Start with an aspartate. It is the only acidic residue on the strands of this binding site, and lysines surround it. A binder that comes here meets mostly positive charge, one negative spot on the strands, and between them a patch of isoleucines, threonines and a histidine.

The target is an avidin-family protein from Legionella wadsworthii, a family best known for holding biotin. The binder is a nanobody, a single antibody domain that reaches out with three loops, CDR1, CDR2 and CDR3. Structures and outcomes here are all computed, not measured, so whether any of these designs really binds is unknown.

Target sequence: MKKYLFVIALFAGSSVFAQSNKSINIEGDYNCTGTEHDTKAKFTCDESIKKTGETYAFTAKCNDGTSFTGTGIYDLKQHQLSIAFRNNRNMEEIGISVKSMRQDGQMIGKWTNLDKSTIGHTTCIKQKT
Starting nanobody: EVQLQASGGGLVQAGGSLRLSCAASGSDVLFSITAWYRQSPGKERELVAKSAGKSITYADSVKGRFTISNDAAKNTVDLQMNSLKPEDTAVYYCNADVADVDDPEFEPQNVWGQGTQVTVSS

This is the structural model for those sequences.
Amino acid sequence: MKKYLFVIALFAGSSVFAQSNKSINIEGDYNCTGTEHDTKAKFTCDESIKKTGETYAFTAKCNDGTSFTGTGIYDLKQHQLSIAFRNNRNMEEIGISVKSMRQDGQMIGKWTNLDKSTIGHTTCIKQKT
Amino acid sequence: EVQLQASGGGLVQAGGSLRLSCAASGSDVLFSITAWYRQSPGKERELVAKSAGKSITYADSVKGRFTISNDAAKNTVDLQMNSLKPEDTAVYYCNADVADVDDPEFEPQNVWGQGTQVTVSS
């Protein structure tokens, strides 16, 4: 039944190592706005990212009452978090997201659902606790 | 290329109100961090209001009088200005991170709007 999770890694455009490997703590709560992959309708979600070992736990609660859980892998060289997630109340609604961490603390993301050919977007701002 | 346009300025008596709006031209966009700045003659441009997620910051001189908000129906960033004073006279500029929702590269860019003059007479 639960046969496959797909993680997409995107390449950053540079292979040249300017190797100030600044430690960026991506854990936290984020306020996100985004677009649906098909209709481009706008939405908001409160998202959480927490390190649970070598991977990160992802949760989202969105303005339409839906919620999602997922697992992410962070690529230090590309500053990207790749997430597989699912709707907590519709286990067949599975998606992927790739979020790029900007130096200003925003995460900029692309996402889609399994078996879809269109891409939605997100922008996320880390909240102070 | 996305451009921002600020509007809603004008001449108003002290104690009055104005609502400024900032809209993207040409495309549907996603706004992220948004801000309003102002500049009076002979002074440096100063931050008036900034919205980042649920965090909102105001200059001390405008707290309680000005409100920054997003208008989802109009897809604008607004500045409601109440209890205006002569010292609020300035050119007001919006600044935002915007991304074109139809651009497959979807890279937010920081963009400034053209200024809109606000003049408060005593």

Numbering simply runs along each chain, not by an antibody scheme. The lone aspartate is target Asp46, and in the starting model binder Lys54, in CDR2, forms a salt bridge with it. CDR1 lies along target Thr33, Gly34 and Lys42, with Ile33 resting on Gln106 and Ile125. From CDR3, Phe106 covers Ile108, His121 and Thr123. This design is our first baseline. Each variant is compared with the baseline of the moment, and replaces it only if predicted binding is improved.

### Variant 1: positions 97 and 106

Both substitutions are in CDR3: aspartate 97 to glutamate and phenylalanine 106 to methionine. Predicted binding is greatly reduced, and the baseline stays. Before the change, Asp97 hydrogen-bonds to target Gln106, though it also sits near the like-charged Asp104, while Phe106 covers Ile108, His121 and Thr123. Afterwards the model finds no dependable arrangement, so there are no new contacts to read. Losing the aromatic ring may matter, but the pair cannot be separated.

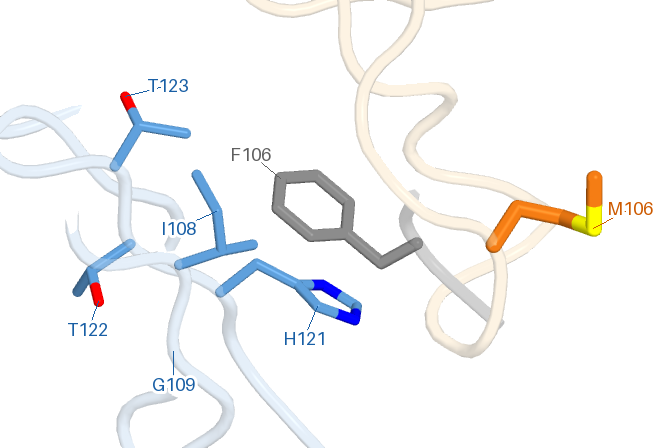
Phenylalanine 106 (gray) to methionine (orange), laid onto the earlier design's pose, near target Ile108, Gly109, His121, Thr122 and Thr123 (blue). In every panel, a dashed line is a polar contact in that particular model; the text goes by what most predictions agree on, which may be fewer bonds.

### Variant 2: positions 31 and 55

Here phenylalanine 31 in CDR1 goes to leucine, and serine 55 in CDR2 goes to aspartate. The pair is predicted to be strongly advantageous, and it becomes the new baseline. Residue 31 only grazes Thr33 and Thr123, before and after. Position 55 changes more: serine has slight contact with Gln127, whereas Asp55 lies against Gln127 and Lys128, its side chain hydrogen-bonds to the backbone of Lys128, and its own backbone bonds to Gln127. A negative charge plausibly suits this lysine-rich edge. Still, the two substitutions arrive together, so neither takes the credit alone.

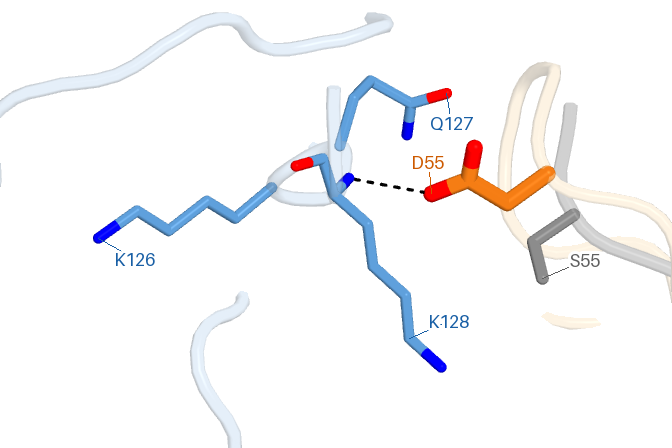
Serine 55 to aspartate, near target Lys126, Gln127 and Lys128.

### Variant 3: positions 52 and 55

Two CDR2 substitutions come next: alanine 52 to valine, and aspartate 55 back to serine. Computed binding goes down sharply, so the baseline keeps Ala52 and Asp55. In that baseline, the backbone of Ala52 hydrogen-bonds to Gln127, and Asp55 holds Gln127 and Lys128. The variant gives no trustworthy pose. Removing the negative charge beside Lys128 may contribute, but the added bulk at position 52 is tested at the same time.

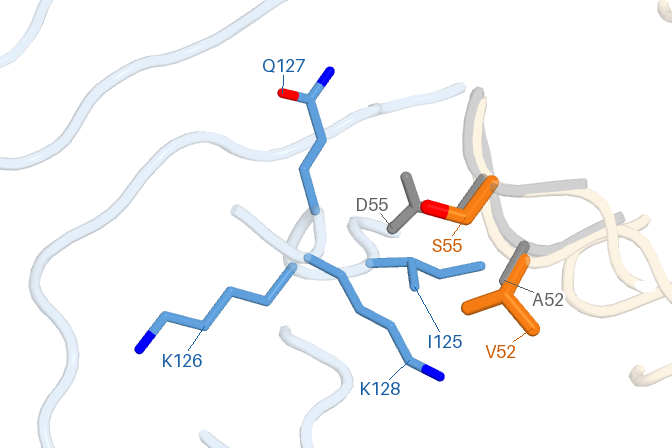
Aspartate 55 to serine and alanine 52 to valine, near target Ile125, Lys126, Gln127 and Lys128.

### Variant 4: positions 54 and 105

Now lysine 54 in CDR2 becomes arginine, and glutamate 105 in CDR3 becomes arginine. This pair is expected to help, and both substitutions join the baseline. Lys54 already forms the salt bridge with Asp46, and its backbone hydrogen-bonds to Gln127. Arg54 keeps both and also lies against Asp46. The larger positive side chain may simply cover the aspartate better. Residue 105 has no steady contact with the target in either form, so the contacts say nothing about its share.

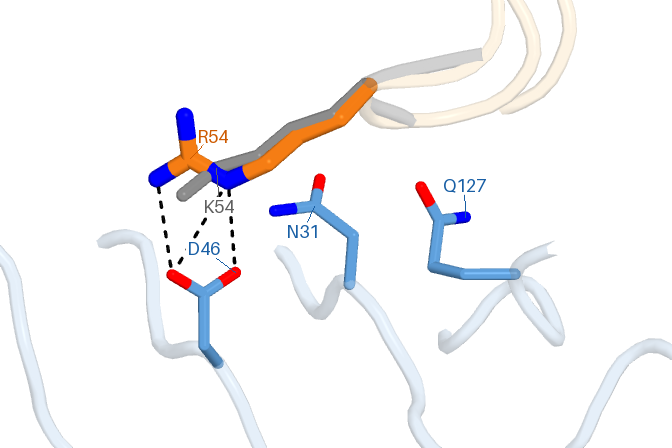
Lysine 54 to arginine, near target Asn31, Asp46 and Gln127.

### Variant 5: positions 29 and 30

In CDR1, valine 29 goes to arginine and leucine 30 to proline. The pair is predicted to be badly damaging, and the baseline is kept. Val29 offers a backbone hydrogen bond to Lys42. Leu30 is the more buried neighbour, touching Thr33, Gly34, Thr35, Lys42, His121, Thr122 and Thr123. The variant settles into no reliable pose. One likely problem is charge, since arginine 29 would put a positive group near a lysine, but the proline could be equally at fault.

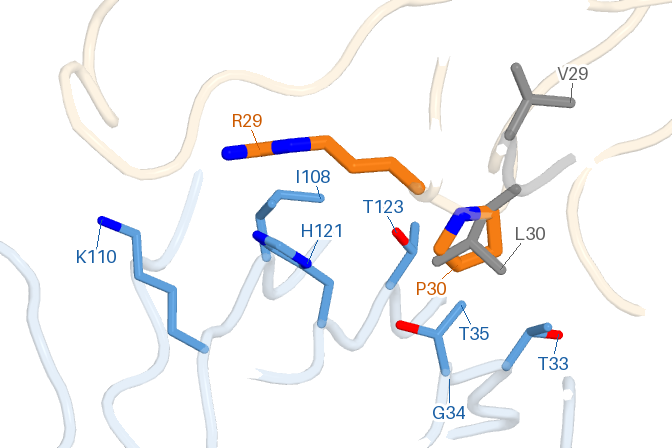
Leucine 30 to proline and valine 29 to arginine, near target Thr33, Gly34, Thr35, Ile108, Lys110, His121 and Thr123.

### Variant 6: position 30

One substitution this time: leucine 30 to tyrosine. Predicted binding is greatly reduced, and leucine remains. Tyr30 still lies on Gly34, Thr35 and Lys42, and its side chain gains a hydrogen bond to the backbone of Gly34. However, it gives up Thr33, His121, Thr122 and Thr123, and elsewhere Phe106 loses Ile108. The inference is that a bulkier, more polar side chain fits this greasy spot poorly, and one new hydrogen bond doesn't make up for it.

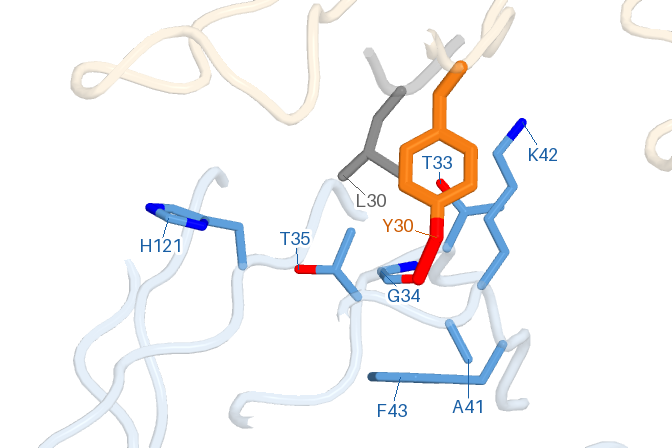
Leucine 30 to tyrosine, near target Thr33, Gly34, Thr35, Ala41, Lys42, Phe43 and His121.

### Variant 7: position 106

Back in CDR3, phenylalanine 106 goes to leucine, alone. The substitution is expected to hurt, plainly though not drastically, and the baseline holds. Phe106 spreads over Ile108, His121, Thr122 and Thr123, while Leu106 keeps only His121. Nearby, Ile33 also loses its contact with Gln106. Leucine is greasy too, but it is smaller and has no ring, which probably explains the thinner coverage.

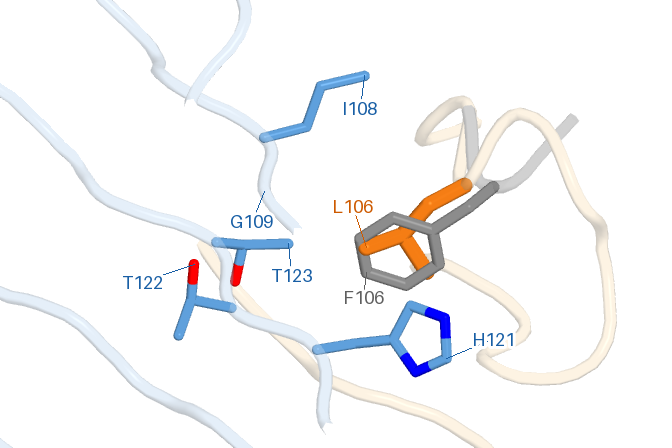
Phenylalanine 106 to leucine, near target Ile108, Gly109, His121, Thr122 and Thr123.

### Variant 8: positions 32 and 52

Serine 32 in CDR1 becomes valine, and alanine 52 in CDR2 becomes tyrosine. Computed binding drops a long way, and neither substitution is carried forward. In the baseline, Ser32 hydrogen-bonds to Gln106 and touches Ile125, while the backbone of Ala52 bonds to Gln127. No dependable pose survives. Valine's side chain cannot hydrogen-bond, so losing the link to Gln106 is one possible cause. The large tyrosine is another suspect, and this test can't choose between them.

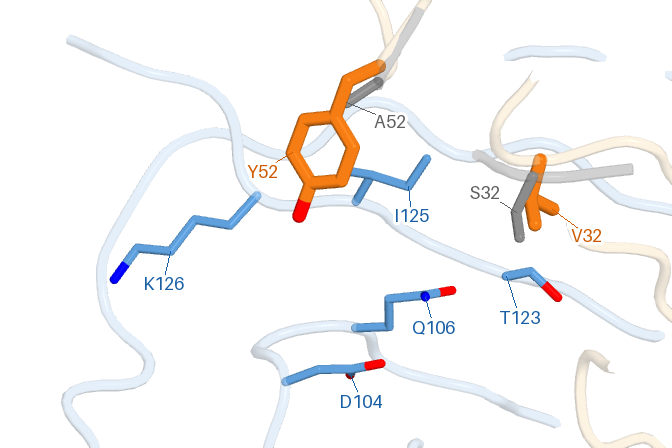
Serine 32 to valine and alanine 52 to tyrosine, near target Asp104, Gln106, Thr123, Ile125 and Lys126.

### Variant 9: position 106

Phenylalanine 106 goes to tyrosine, which keeps the ring and adds a hydroxyl. Predicted binding is reduced, again plainly, and phenylalanine stays. Tyr106 still covers Ile108, His121 and Thr122, and its side chain gains hydrogen bonds to Thr123 and to the backbone of Thr122. On paper that looks like a gain. In CDR2, Asp55 loses its backbone bond to Gln127, but the contacts don't really explain the result. Perhaps the extra polarity is unwelcome in a mostly greasy contact.

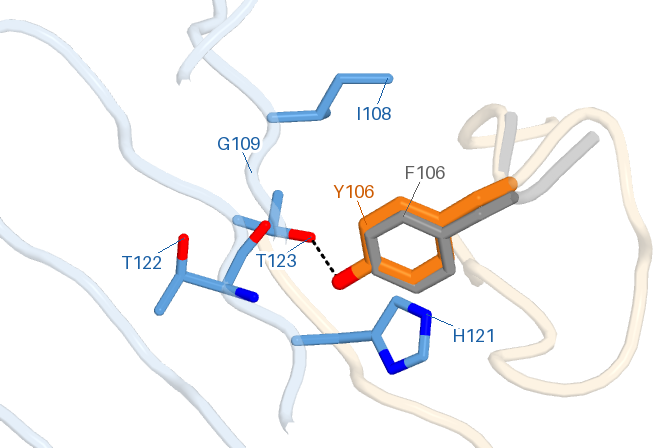
Phenylalanine 106 to tyrosine, near target Ile108, Gly109, His121, Thr122 and Thr123.

### Variant 10: positions 106 and 107

Phenylalanine 106 goes to leucine once more, now with glutamate 107 to tyrosine. The pair is predicted to be damaging, to a plain degree, so the baseline is unchanged. Leu106 again keeps only His121. Glu107 loses its salt bridge with Arg102, and Tyr107 merely brushes Arg102 and Ile108. Leucine 106 alone also gave a plain loss, so tyrosine 107 brings no visible rescue. Swapping a negative side chain for a neutral one beside an arginine may add to the harm, but that isn't isolated.

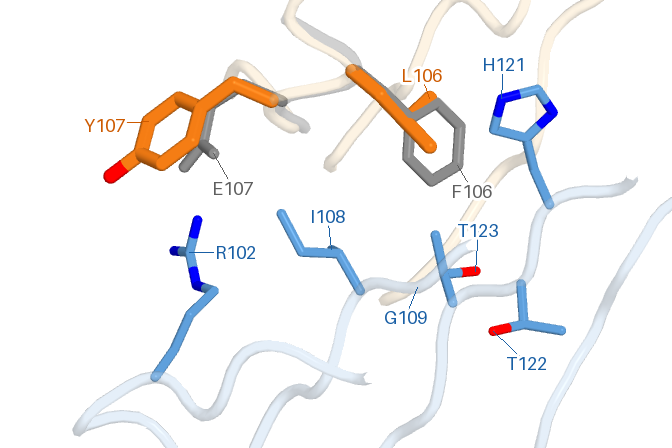
Phenylalanine 106 to leucine and glutamate 107 to tyrosine, near target Arg102, Ile108, Gly109, His121, Thr122 and Thr123.

### Variant 11: positions 28 and 32

Two large aromatics enter CDR1: aspartate 28 to tryptophan and serine 32 to phenylalanine. Predicted binding is far lower, and the baseline stands. Yet contacts are gained. Trp28 lies on Lys40, which Asp28 only grazed, and Phe32 spreads over Gln106, Thr123, Cys124 and Ile125. What goes missing is Ser32's hydrogen bond to Gln106, along with Leu30's contact with Thr33 and Ile33's with Gln106. The lost hydrogen bond may count for more than the added surface, though the two substitutions remain entangled.

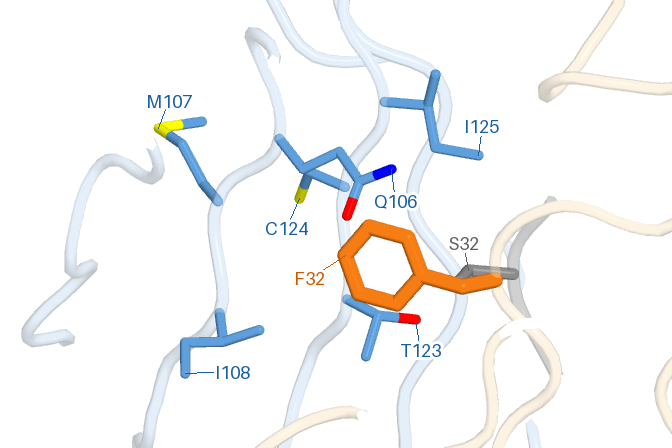
Serine 32 to phenylalanine, near target Gln106, Met107, Ile108, Thr123, Cys124 and Ile125.

### Variant 12: position 30

Leucine 30 goes to isoleucine, a side chain of the same size and greasiness. The substitution is predicted to be tolerated: binding comes out about the same, and the baseline keeps leucine. Ile30 still covers Thr33, Gly34, Thr35, His121 and Thr123, giving up Lys42 and Thr122. Similar size and polarity probably explain why so little changes.

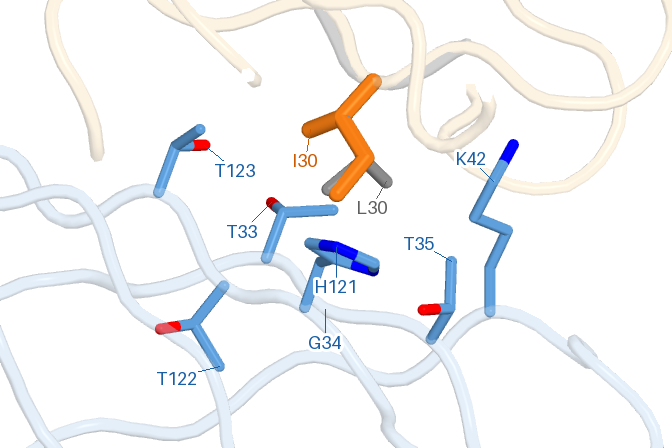
Leucine 30 to isoleucine, near target Thr33, Gly34, Thr35, Lys42, His121, Thr122 and Thr123.

### Variant 13: positions 54 and 55

In CDR2, arginine 54 returns to lysine and aspartate 55 becomes arginine. Together they are expected to hurt badly, and the baseline is retained. Lys54 keeps the salt bridge with Asp46 and the backbone bond to Gln127, but no longer lies against the aspartate. Arg55 loses Gln127 and the bond to the Lys128 backbone; it still touches Lys128 and bonds to the backbone of Lys126. A positive side chain between two lysines is a likely source of trouble, though the pair isn't separated.

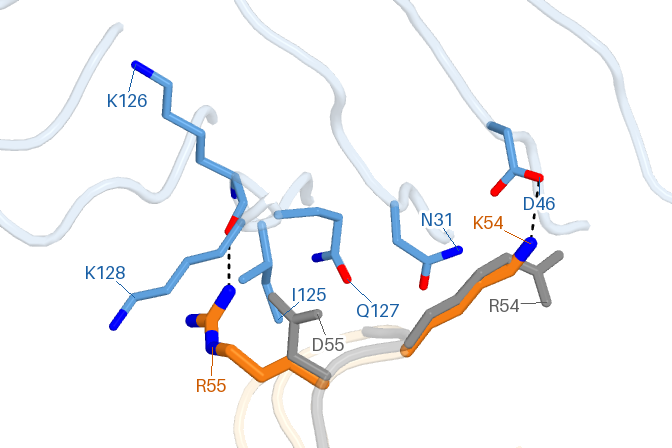
Aspartate 55 to arginine and arginine 54 to lysine, near target Asn31, Asp46, Ile125, Lys126, Gln127 and Lys128.

### Variant 14: position 53

Glycine 53, in the middle of CDR2, goes to serine. Computed binding goes down sharply, and glycine stays. Gly53 has only slight contact with Asn31, Ile125 and Gln127. Ser53 hydrogen-bonds to Asn31 and touches Ile125, and Asp55 even gains a salt bridge with Lys128. But residues 52, 54 and 55 all lose their backbone hydrogen bonds to Gln127. It seems that even a small side chain here disturbs how the loop holds that glutamine.

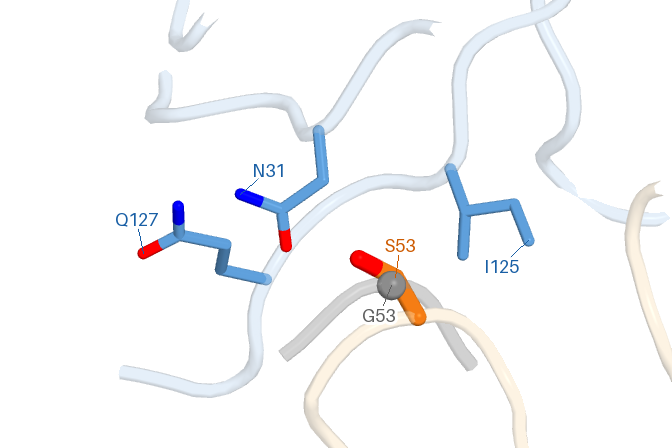
Glycine 53 to serine, near target Asn31, Ile125 and Gln127.

### Variant 15: positions 53 and 99

Glycine 53 now goes to leucine, along with alanine 99 in CDR3 to arginine. The pair is predicted to be severely damaging, and the baseline is kept. Both original residues touch the target only lightly, Ala99 at Thr123. The model offers no reliable pose for the variant. Bulk at position 53 is a reasonable suspect, given what serine does there, but arginine 99 is not cleared.

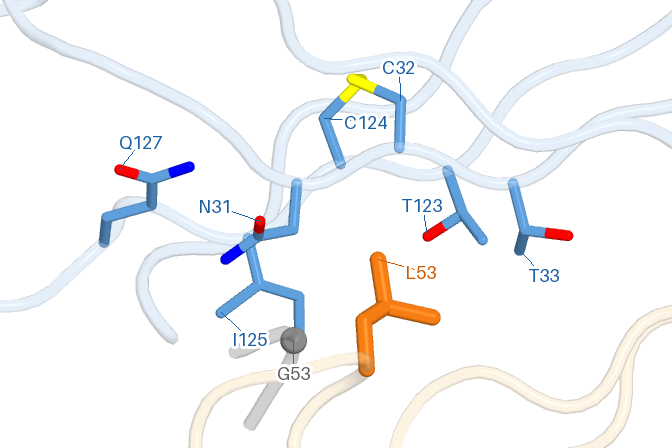
Glycine 53 to leucine, near target Asn31, Cys32, Thr33, Thr123, Cys124, Ile125 and Gln127.

### Variant 16: position 108

Proline 108, late in CDR3, goes to leucine, alone. Predicted binding is improved, and leucine 108 enters the baseline. Pro108 touches Arg102 and Ile108; Leu108 keeps both and adds Gln106. There is a cost, since Phe106 loses Thr122 and Thr123, and Ser32 loses Ile125. The larger greasy side chain probably repays that through its wider contact.

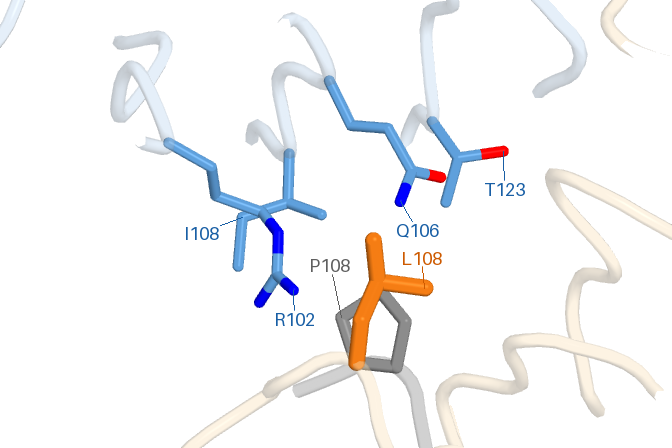
Proline 108 to leucine, near target Arg102, Gln106, Ile108 and Thr123.

### Variant 17: positions 52 and 101

Alanine 52 in CDR2 goes to valine, and valine 101 in CDR3 goes to proline. Predicted binding is greatly reduced, so the baseline remains. The contacts look almost healthy: Val52 keeps the backbone bond to Gln127 and adds Ile125, and Pro101 still rests on His121. Asp55 does lose its contact with Gln127, but that hardly accounts for so large a drop. The cause stays open.

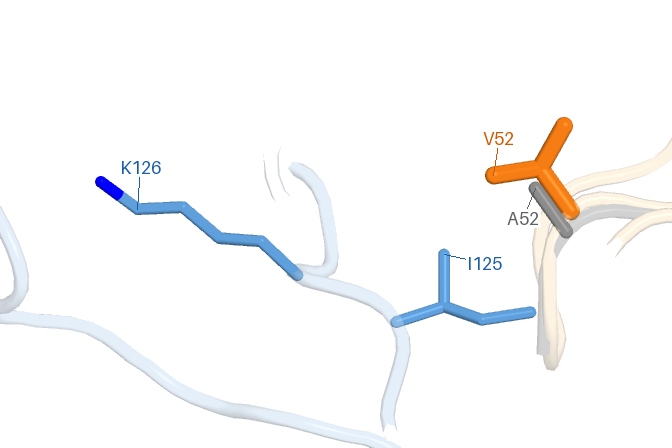
Alanine 52 to valine, near target Ile125 and Lys126.

### Variant 18: positions 28 and 30

Both substitutions are in CDR1: aspartate 28 to threonine and leucine 30 to isoleucine. Predicted binding is essentially unchanged, and the baseline is not replaced. Asp28 gives up a salt bridge with Lys40, and Thr28 only skims that lysine. Ile30 again loses Lys42 and Thr122 but keeps its other contacts. The salt bridge at position 28 therefore seems dispensable in the model.

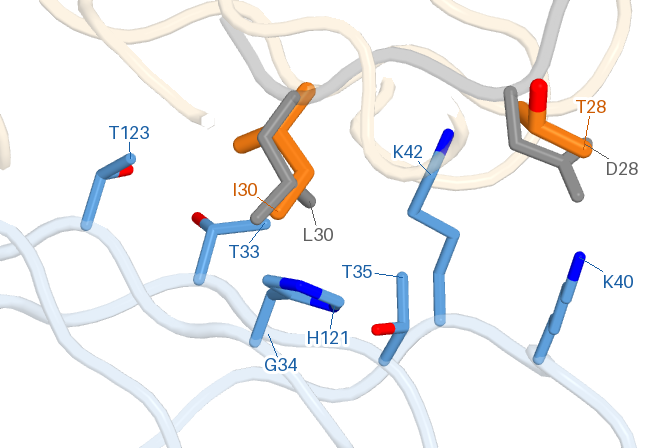
Leucine 30 to isoleucine and aspartate 28 to threonine, near target Thr33, Gly34, Thr35, Lys40, Lys42, His121 and Thr123.

### Where the design ends up

The overall best is the baseline set by leucine 108. It carries five substitutions from the start: phenylalanine 31 to leucine, lysine 54 to arginine, serine 55 to aspartate, glutamate 105 to arginine, and proline 108 to leucine. Its predicted binding is far better than the starting design's, and its modelled interface is confident.

Final nanobody: EVQLQASGGGLVQAGGSLRLSCAASGSDVLLSITAWYRQSPGKERELVAKSAGRDITYADSVKGRFTISNDAAKNTVDLQMNSLKPEDTAVYYCNADVADVDDPRFELQNVWGQGTQVTVSS

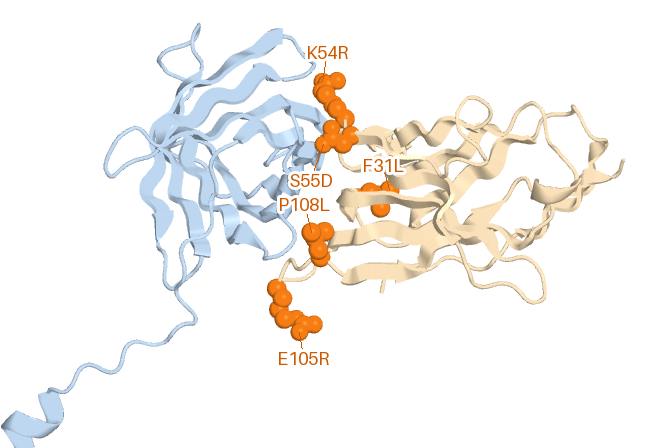
The whole final complex, target pale blue and binder pale orange, with the side chains that differ from the start as orange spheres.

### What this target wants

The predictions favor a greasy centre with well-placed charges around it. At position 30, they favor a medium-sized greasy side chain: leucine and isoleucine serve about equally, while tyrosine fails alone and proline fails in a pair. At 106 they favor phenylalanine, since leucine and tyrosine each lose ground alone. At 108, leucine beats proline against Ile108 and its neighbours.

In CDR2, the predictions favor arginine at 54, facing Asp46, and aspartate at 55, beside Lys128, although each was tested only alongside another change. They also favor keeping glycine at 53, where serine alone is costly. Alanine at 52 looks best left alone, and so does serine at 32, with its bond to Gln106; every change at either came in a poorly predicted pair, so that advice is tentative.

What to avoid follows from this: positive charge against the target's lysines, side chains on Gly53, and the belief that more contacts must mean stronger predicted binding. Serine 53 and tyrosine 106 both gain hydrogen bonds, and both are predicted to bind less well.